The target is a DUF6036 family nucleotidyltransferase from Prosthecobacter sp., or possibly one domain of it. The site in question is built largely from helices, with contributions from nearby strands and loops.

Target sequence: MEISTLTHLLRSVRESAPDRKIIVFGSSSLFASFPDVDPELLGTAVTLDADFFIDPDDQTLREKLEANFGENHAFHNVTGHYGDFVDLRLSESFPEGWRERLVPVPGFDNVFALEPVDMAVTKVAATARSRLWRRLGKGGAERGMKDINTIVALLKGGRMCLDILKKRLDGMDYEPSLIVECSQVMREIEALV

Starting nanobody (VHH): EVQLVESGGGLVQPGGSLRLSCAASGSTISTYINAWYRQAPGKGRELVAGIYTGGSPGYADSVKGRFTISRDNAKNTLYLQMNSLRPEDTAVYYCAFDEFYGRGTYFLTYWGQGTLVTVSS

Nothing here was measured in the lab: both the structures and the effects on binding are computational predictions. Residues are numbered sequentially along each chain, not by an antibody scheme.

In the starting model, the binder's CDR3 reached across target residues including Phe25, Arg89, Leu90 and Arg129, while CDR1 rested against target Trp133. Each step added mutations to the template, meaning the best design up to that point.

## Step 1: Y101W/F107E

This CDR3 pair was predicted to bind more weakly than the starting design. Binder Tyr101 had rested on target Val86, Asp87 and Leu90, and binder Phe107 on target Ala125, Ala126, Arg129 and Leu178. The variant could not be placed reliably; either the extra bulk or a charge in a largely nonpolar patch might have been responsible.

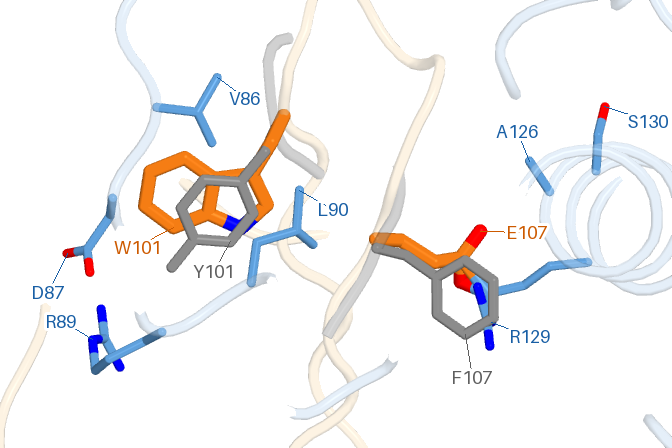
Y101W/F107E, with old side chains gray, new ones orange and target residues, including Val86, Leu90 and Arg129, blue. Throughout, dashed lines are the polar contacts of just the one model drawn; the discussion ignores those that don't recur across predictions.

## Step 2: Y101P/G104N

Y101P/G104N was also predicted to bind worse. Proline removed the ring lying against target Val86 and Leu90, while asparagine replaced a glycine whose backbone hydrogen-bonded to target Arg143. Both restrict backbone geometry and may have distorted CDR3, but no dependable model emerged to confirm that.

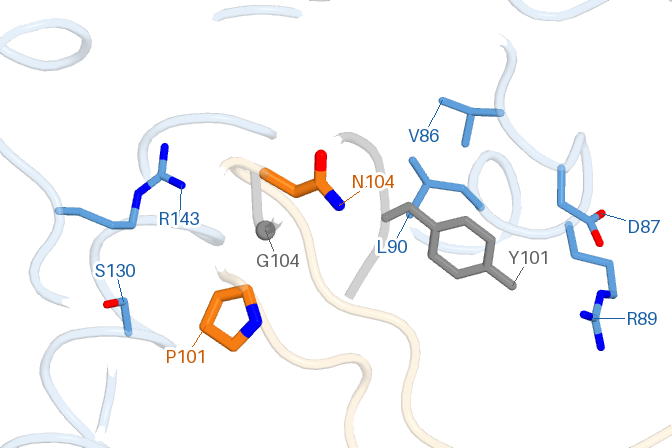
Y101P/G104N laid onto the earlier design's pose, near target Val86, Leu90 and Arg143.

## Step 3: F107Q

On its own, F107Q was predicted to be deleterious. The binding geometry became uncertain, but glutamine is uncharged, which suggests that simply losing the hydrophobic ring against target Ala126, Arg129 and Leu178 was costly.

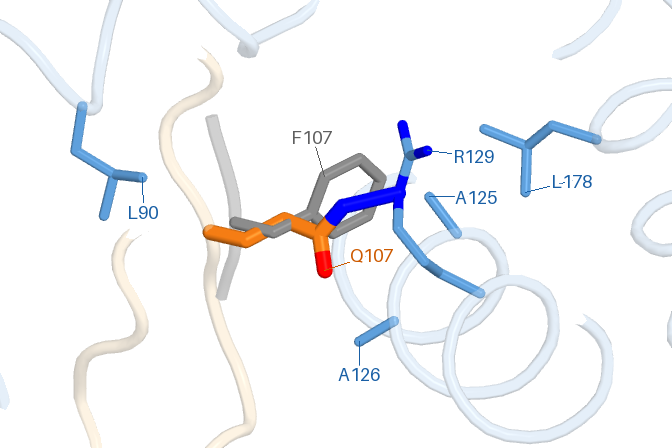
F107Q beside target Ala125, Ala126, Arg129 and Leu178.

## Step 4: Y101F

The Y101F variant was predicted to bind more tightly and became the template. Its ring met the same target residues as before: Val86, Asp87 and Leu90. Only the hydroxyl had gone, so this patch probably offered too little to repay pulling a polar group out of water.

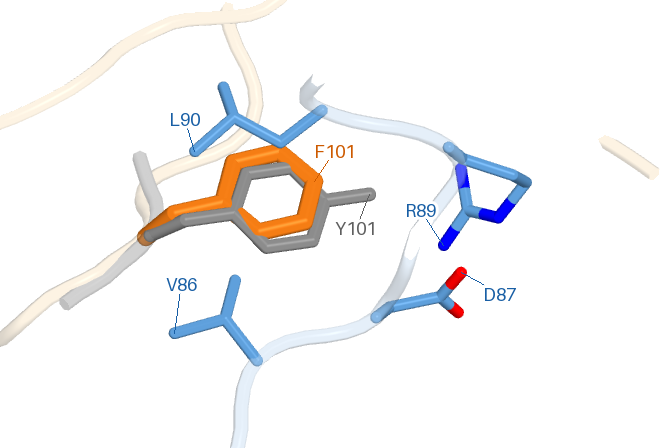
Y101F with target Val86, Asp87, Arg89 and Leu90.

## Step 5: F101Y/T105S

Combining the reversion F101Y with T105S was predicted to destabilize the complex. Binder Ser105 hydrogen-bonded to target Arg143, which threonine had only grazed, and binder Tyr52 gained contact with target Trp133. However, the restored tyrosine lost touch with target Asp87, and binder Glu99 lost its salt bridge to target Arg89. Step 4 makes the reversion the likelier cause.

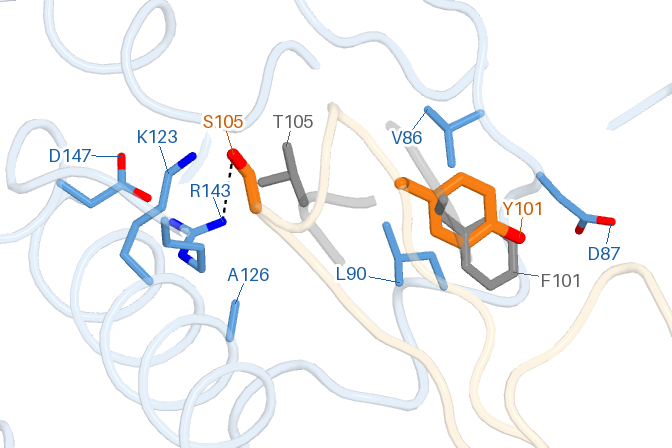
F101Y/T105S among target Val86, Leu90, Lys123 and Arg143.

## Step 6: I33M/G102S

I33M/G102S was predicted to be beneficial, and both mutations were kept. In CDR1, Met33 lay against target Trp133 as isoleucine had. In CDR3, Ser102 hydrogen-bonded to the target's strand residues Asp51 and Asp84, where glycine had made no lasting contact, and binder Arg103 gained a salt bridge to target Glu66. A small hydroxyl suits such carboxylates, though neither mutation was tested alone.

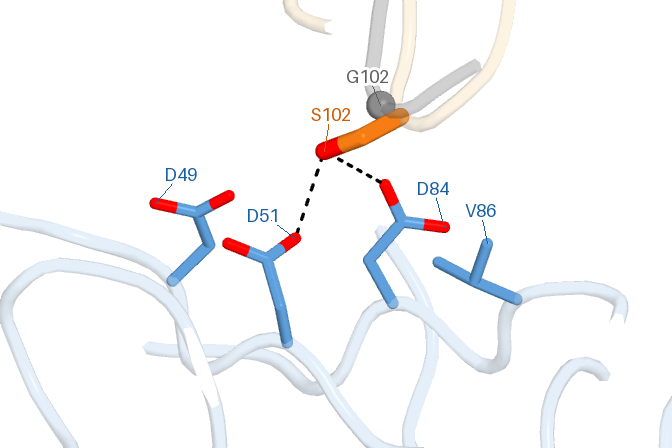
G102S with target Asp49, Asp51, Asp84 and Val86.

## Step 7: A35D/R103N

With A35D/R103N, the nanobody was predicted to bind worse. Binder position 35 traded contact with target Trp133 for a salt bridge to Lys138, and binder Tyr59 gained a backbone hydrogen bond to target Leu136. Meanwhile, the shorter, neutral Asn103 gave up arginine's salt bridges to target Glu66 and Glu71. The losses apparently outweighed the gains.

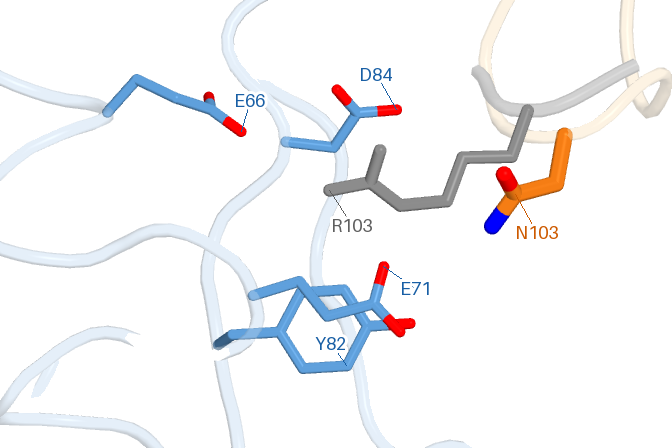
R103N near target Glu66, Glu71, Tyr82 and Asp84.

## Step 8: Y110E

Y110E, at the end of CDR3, was predicted to bind more weakly. A hydrogen bond to target Arg89 became a salt bridge, but the new carboxylate also sat near target Glu92, and binder Tyr52 lost contact with target Gly139. Repulsion from the neighboring acid may have cancelled the attraction.

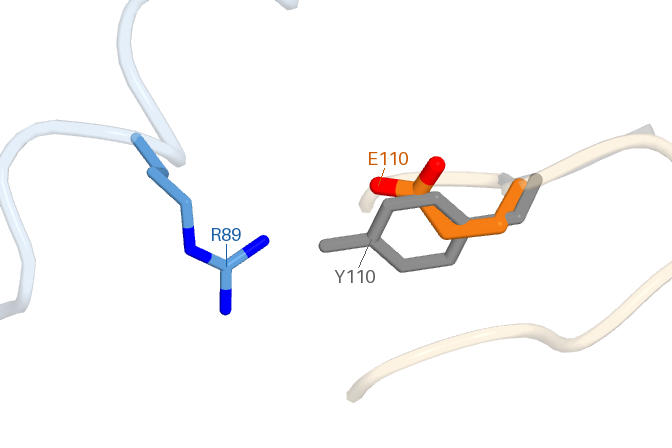
Y110E next to target Arg89.

## Step 9: S56Y/Y106S

The S56Y/Y106S pair was predicted to be strongly deleterious, and no reliable complex emerged. Binder Ser56 had only brushed target Lys138, whereas binder Tyr106 had nestled against target Phe25, Leu90 and Thr122 and hydrogen-bonded to Lys123. Losing that ring is the more plausible cause, although added bulk in CDR2 could have contributed.

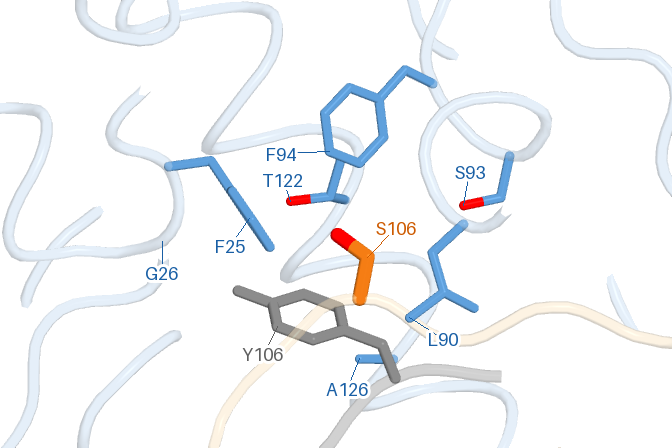
Y106S among target Phe25, Leu90 and Thr122.

## Step 10: D98L/S102K

D98L/S102K was predicted to bind far worse. Binder Leu98 still touched target Arg129 and Trp133, but without aspartate's salt bridge and hydrogen bond. Binder Lys102 formed salt bridges to target Asp49 and Asp51, while its neighbor Arg103 lost its pairing with target Glu66 and its packing against Glu71. The long lysine may have disturbed the loop despite its suitable charge.

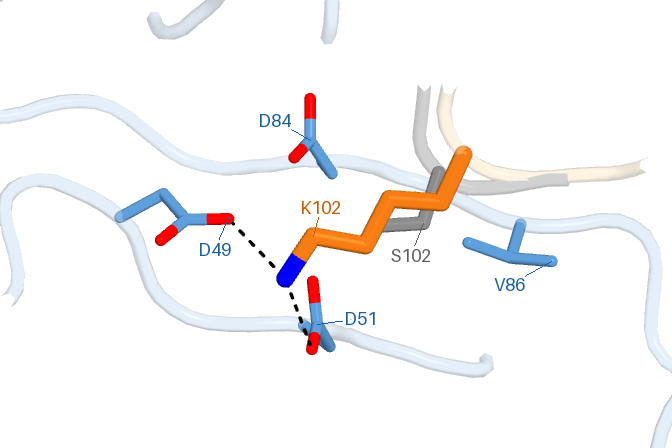
S102K with target Asp49, Asp51 and Asp84.

## Step 11: Y52F

In CDR2, Y52F was predicted to stabilize the complex, and it joined the template. Tyrosine had lain on target Gly139 and Gly140; phenylalanine met Trp133, Lys138 and Gly139. Dropping the hydroxyl seemingly let the ring settle against the target's tryptophan.

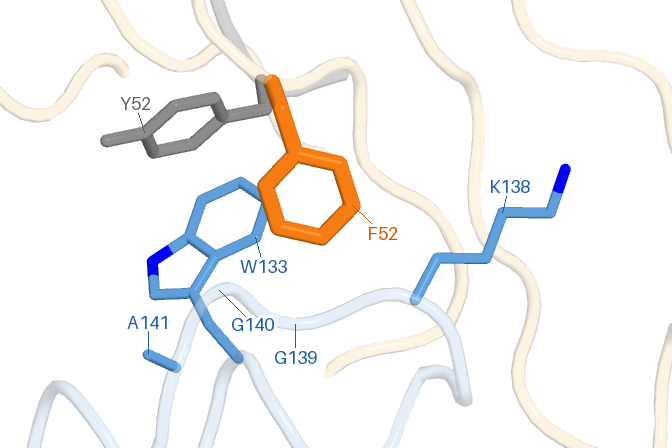
Y52F beside target Trp133, Lys138, Gly139 and Gly140.

## Step 12: F100R/T105S

The F100R/T105S variant was predicted to bind better and was carried forward. Binder position 100 had no persistent target contact just before or after the change. Binder Ser105 made a backbone hydrogen bond to target Arg143, replacing threonine's glancing contacts. That may have helped, but serine also appeared in the unfavorable pair of step 5 and was never tested alone.

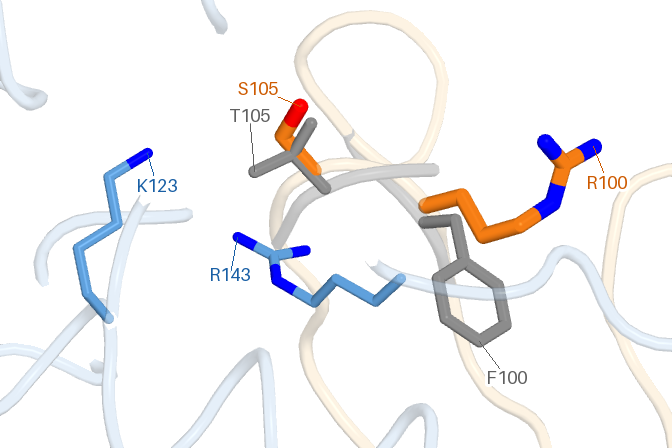
F100R/T105S with target Lys123 and Arg143.

## Step 13: F52Y/T109V

Together, F52Y and T109V were predicted to destabilize the complex severely. The first returned a hydroxyl to the ring beside target Trp133, and the second removed the hydroxyl available for hydrogen bonding to target Arg129. Valine is about threonine's size, so any cost there was probably chemical, though the variant's placement was too uncertain to tell.

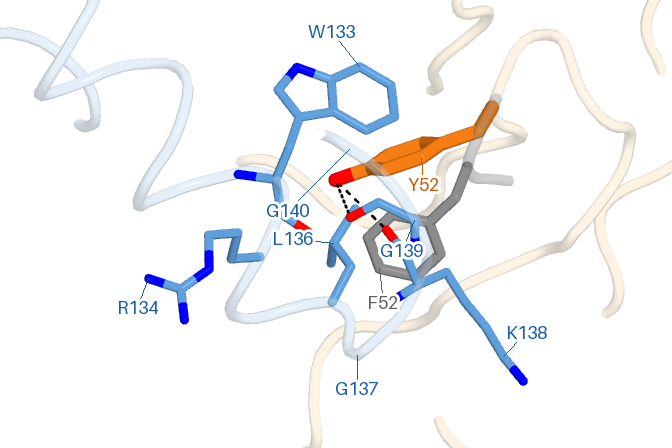
F52Y near target Trp133, Leu136 and Gly139.

## Step 14: F52Y/P57T

F52Y/P57T was predicted to bind more weakly. Binder Tyr52 hydrogen-bonded to the backbone of target Trp133 but covered less of the adjoining loop, and binder position 57 stayed off the interface. Binder Phe101 also lost contact with target Asp87, and binder Leu108 with target Glu92 and Ser93. The drop was smaller than in step 13, hinting that T109V had carried its own cost.

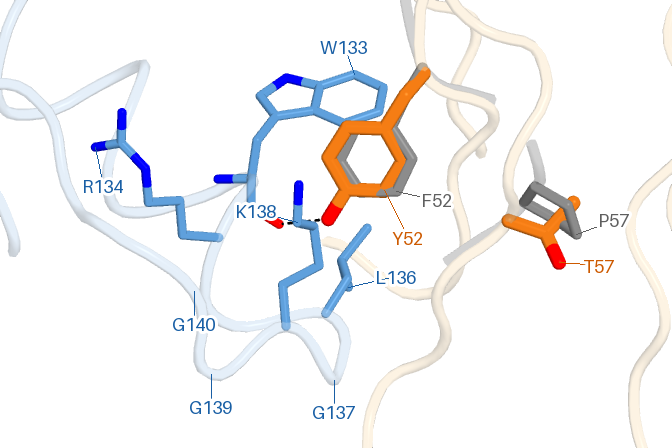
F52Y/P57T with target residues Trp133, Leu136, Lys138 and Gly140.

## Step 15: T31K/G54D

With T31K in CDR1 and G54D in CDR2, the design was predicted to bind more tightly and became the template. Neither position held a stable contact with the target before or after, so the contacts do not explain the gain.

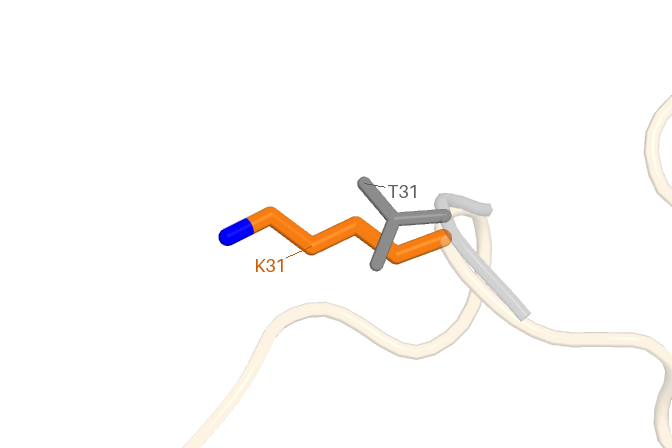
T31K, with no target residue close enough to be drawn.

## Step 16: G50Y/F107E

G50Y/F107E was predicted to bind much worse, with no trustworthy bound arrangement. Binder Gly50 had skimmed target Trp133 and Leu136, perhaps leaving no room for tyrosine. Binder Phe107 had lain against target Arg129, and although glutamate could in principle pair with that arginine, step 3 had already pointed to a need for the ring.

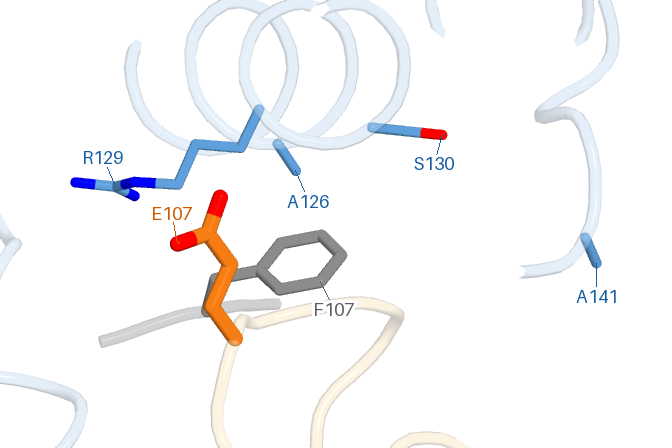
F107E beside target Ala126, Arg129 and Ser130.

## Step 17: F101H

The single mutation F101H was predicted to be highly deleterious. Histidine kept contact with target Val86 and Leu90 but lost Asp87, while binder Tyr106 gained contact with target Thr122. These small shifts hardly account for the drop; more likely, a polar ring was a poor match for the hydrophobic patch.

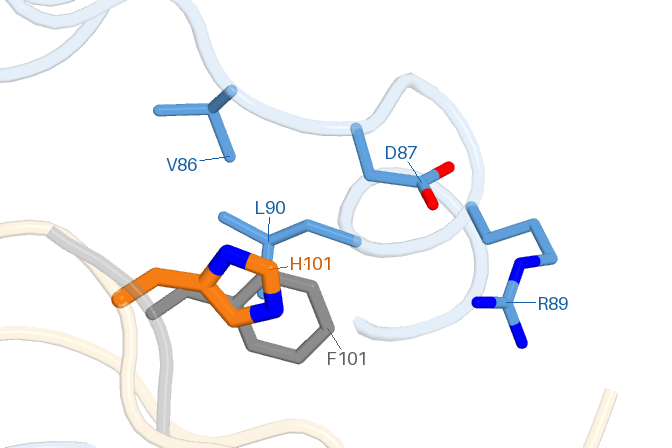
F101H with target Val86, Asp87, Arg89 and Leu90.

## Step 18: G50R/R103K

The G50R/R103K variant was predicted to bind far more weakly and could not be positioned with confidence. In the template, binder Arg103 formed salt bridges to target Asp49 and Asp84 and leaned on Tyr82, a role lysine may fill poorly without the flat guanidinium group. A large residue at binder position 50 may also have caused crowding.

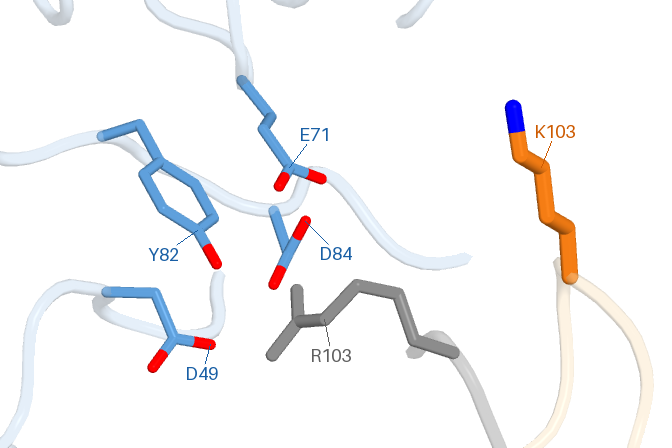
R103K laid onto the earlier design's pose, near target Asp49, Glu71, Tyr82 and Asp84.

## The resulting design

The best design came from step 15 and was predicted to bind far better than the start, with a confidently modelled interface. It carried T31K/I33M/Y52F/G54D/F100R/Y101F/G102S/T105S.

Final sequence: EVQLVESGGGLVQPGGSLRLSCAASGSTISKYMNAWYRQAPGKGRELVAGIFTDGSPGYADSVKGRFTISRDNAKNTLYLQMNSLRPEDTAVYYCAFDERFSRGSYFLTYWGQGTLVTVSS

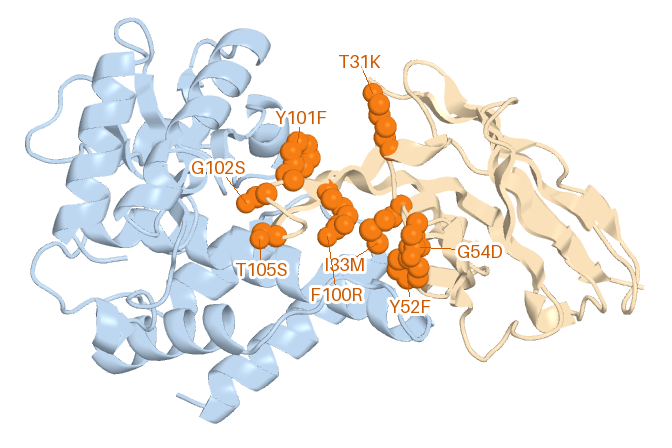
The final complex, with the target pale blue, the binder pale orange and side chains that differ from the start as orange spheres.

The predictions favor a binder with an aromatic CDR3: Phe101 on target Val86 and Leu90, Tyr106 on target Phe25 and Leu90, and Phe107 against target Arg129. Around target Trp133, they favor a nonpolar cluster of binder Met33, Ala35, Leu47 and Phe52, with position 50 left small. Single mutations support phenylalanine at 52, 101 and 107; most other preferences rest on paired changes or contacts.

The favored polar groups are binder Ser102 and Arg103 facing the target's acidic Asp49, Asp51 and Asp84, and binder Asp98, Thr109 and Tyr110 hydrogen-bonding to target Trp133, Arg129 and Arg89, respectively. The predictions argue against polar replacements for those phenylalanines, bulk at binder position 50 and an acid at 110. They also caution against trading an existing interaction for a new salt bridge without checking its neighbors.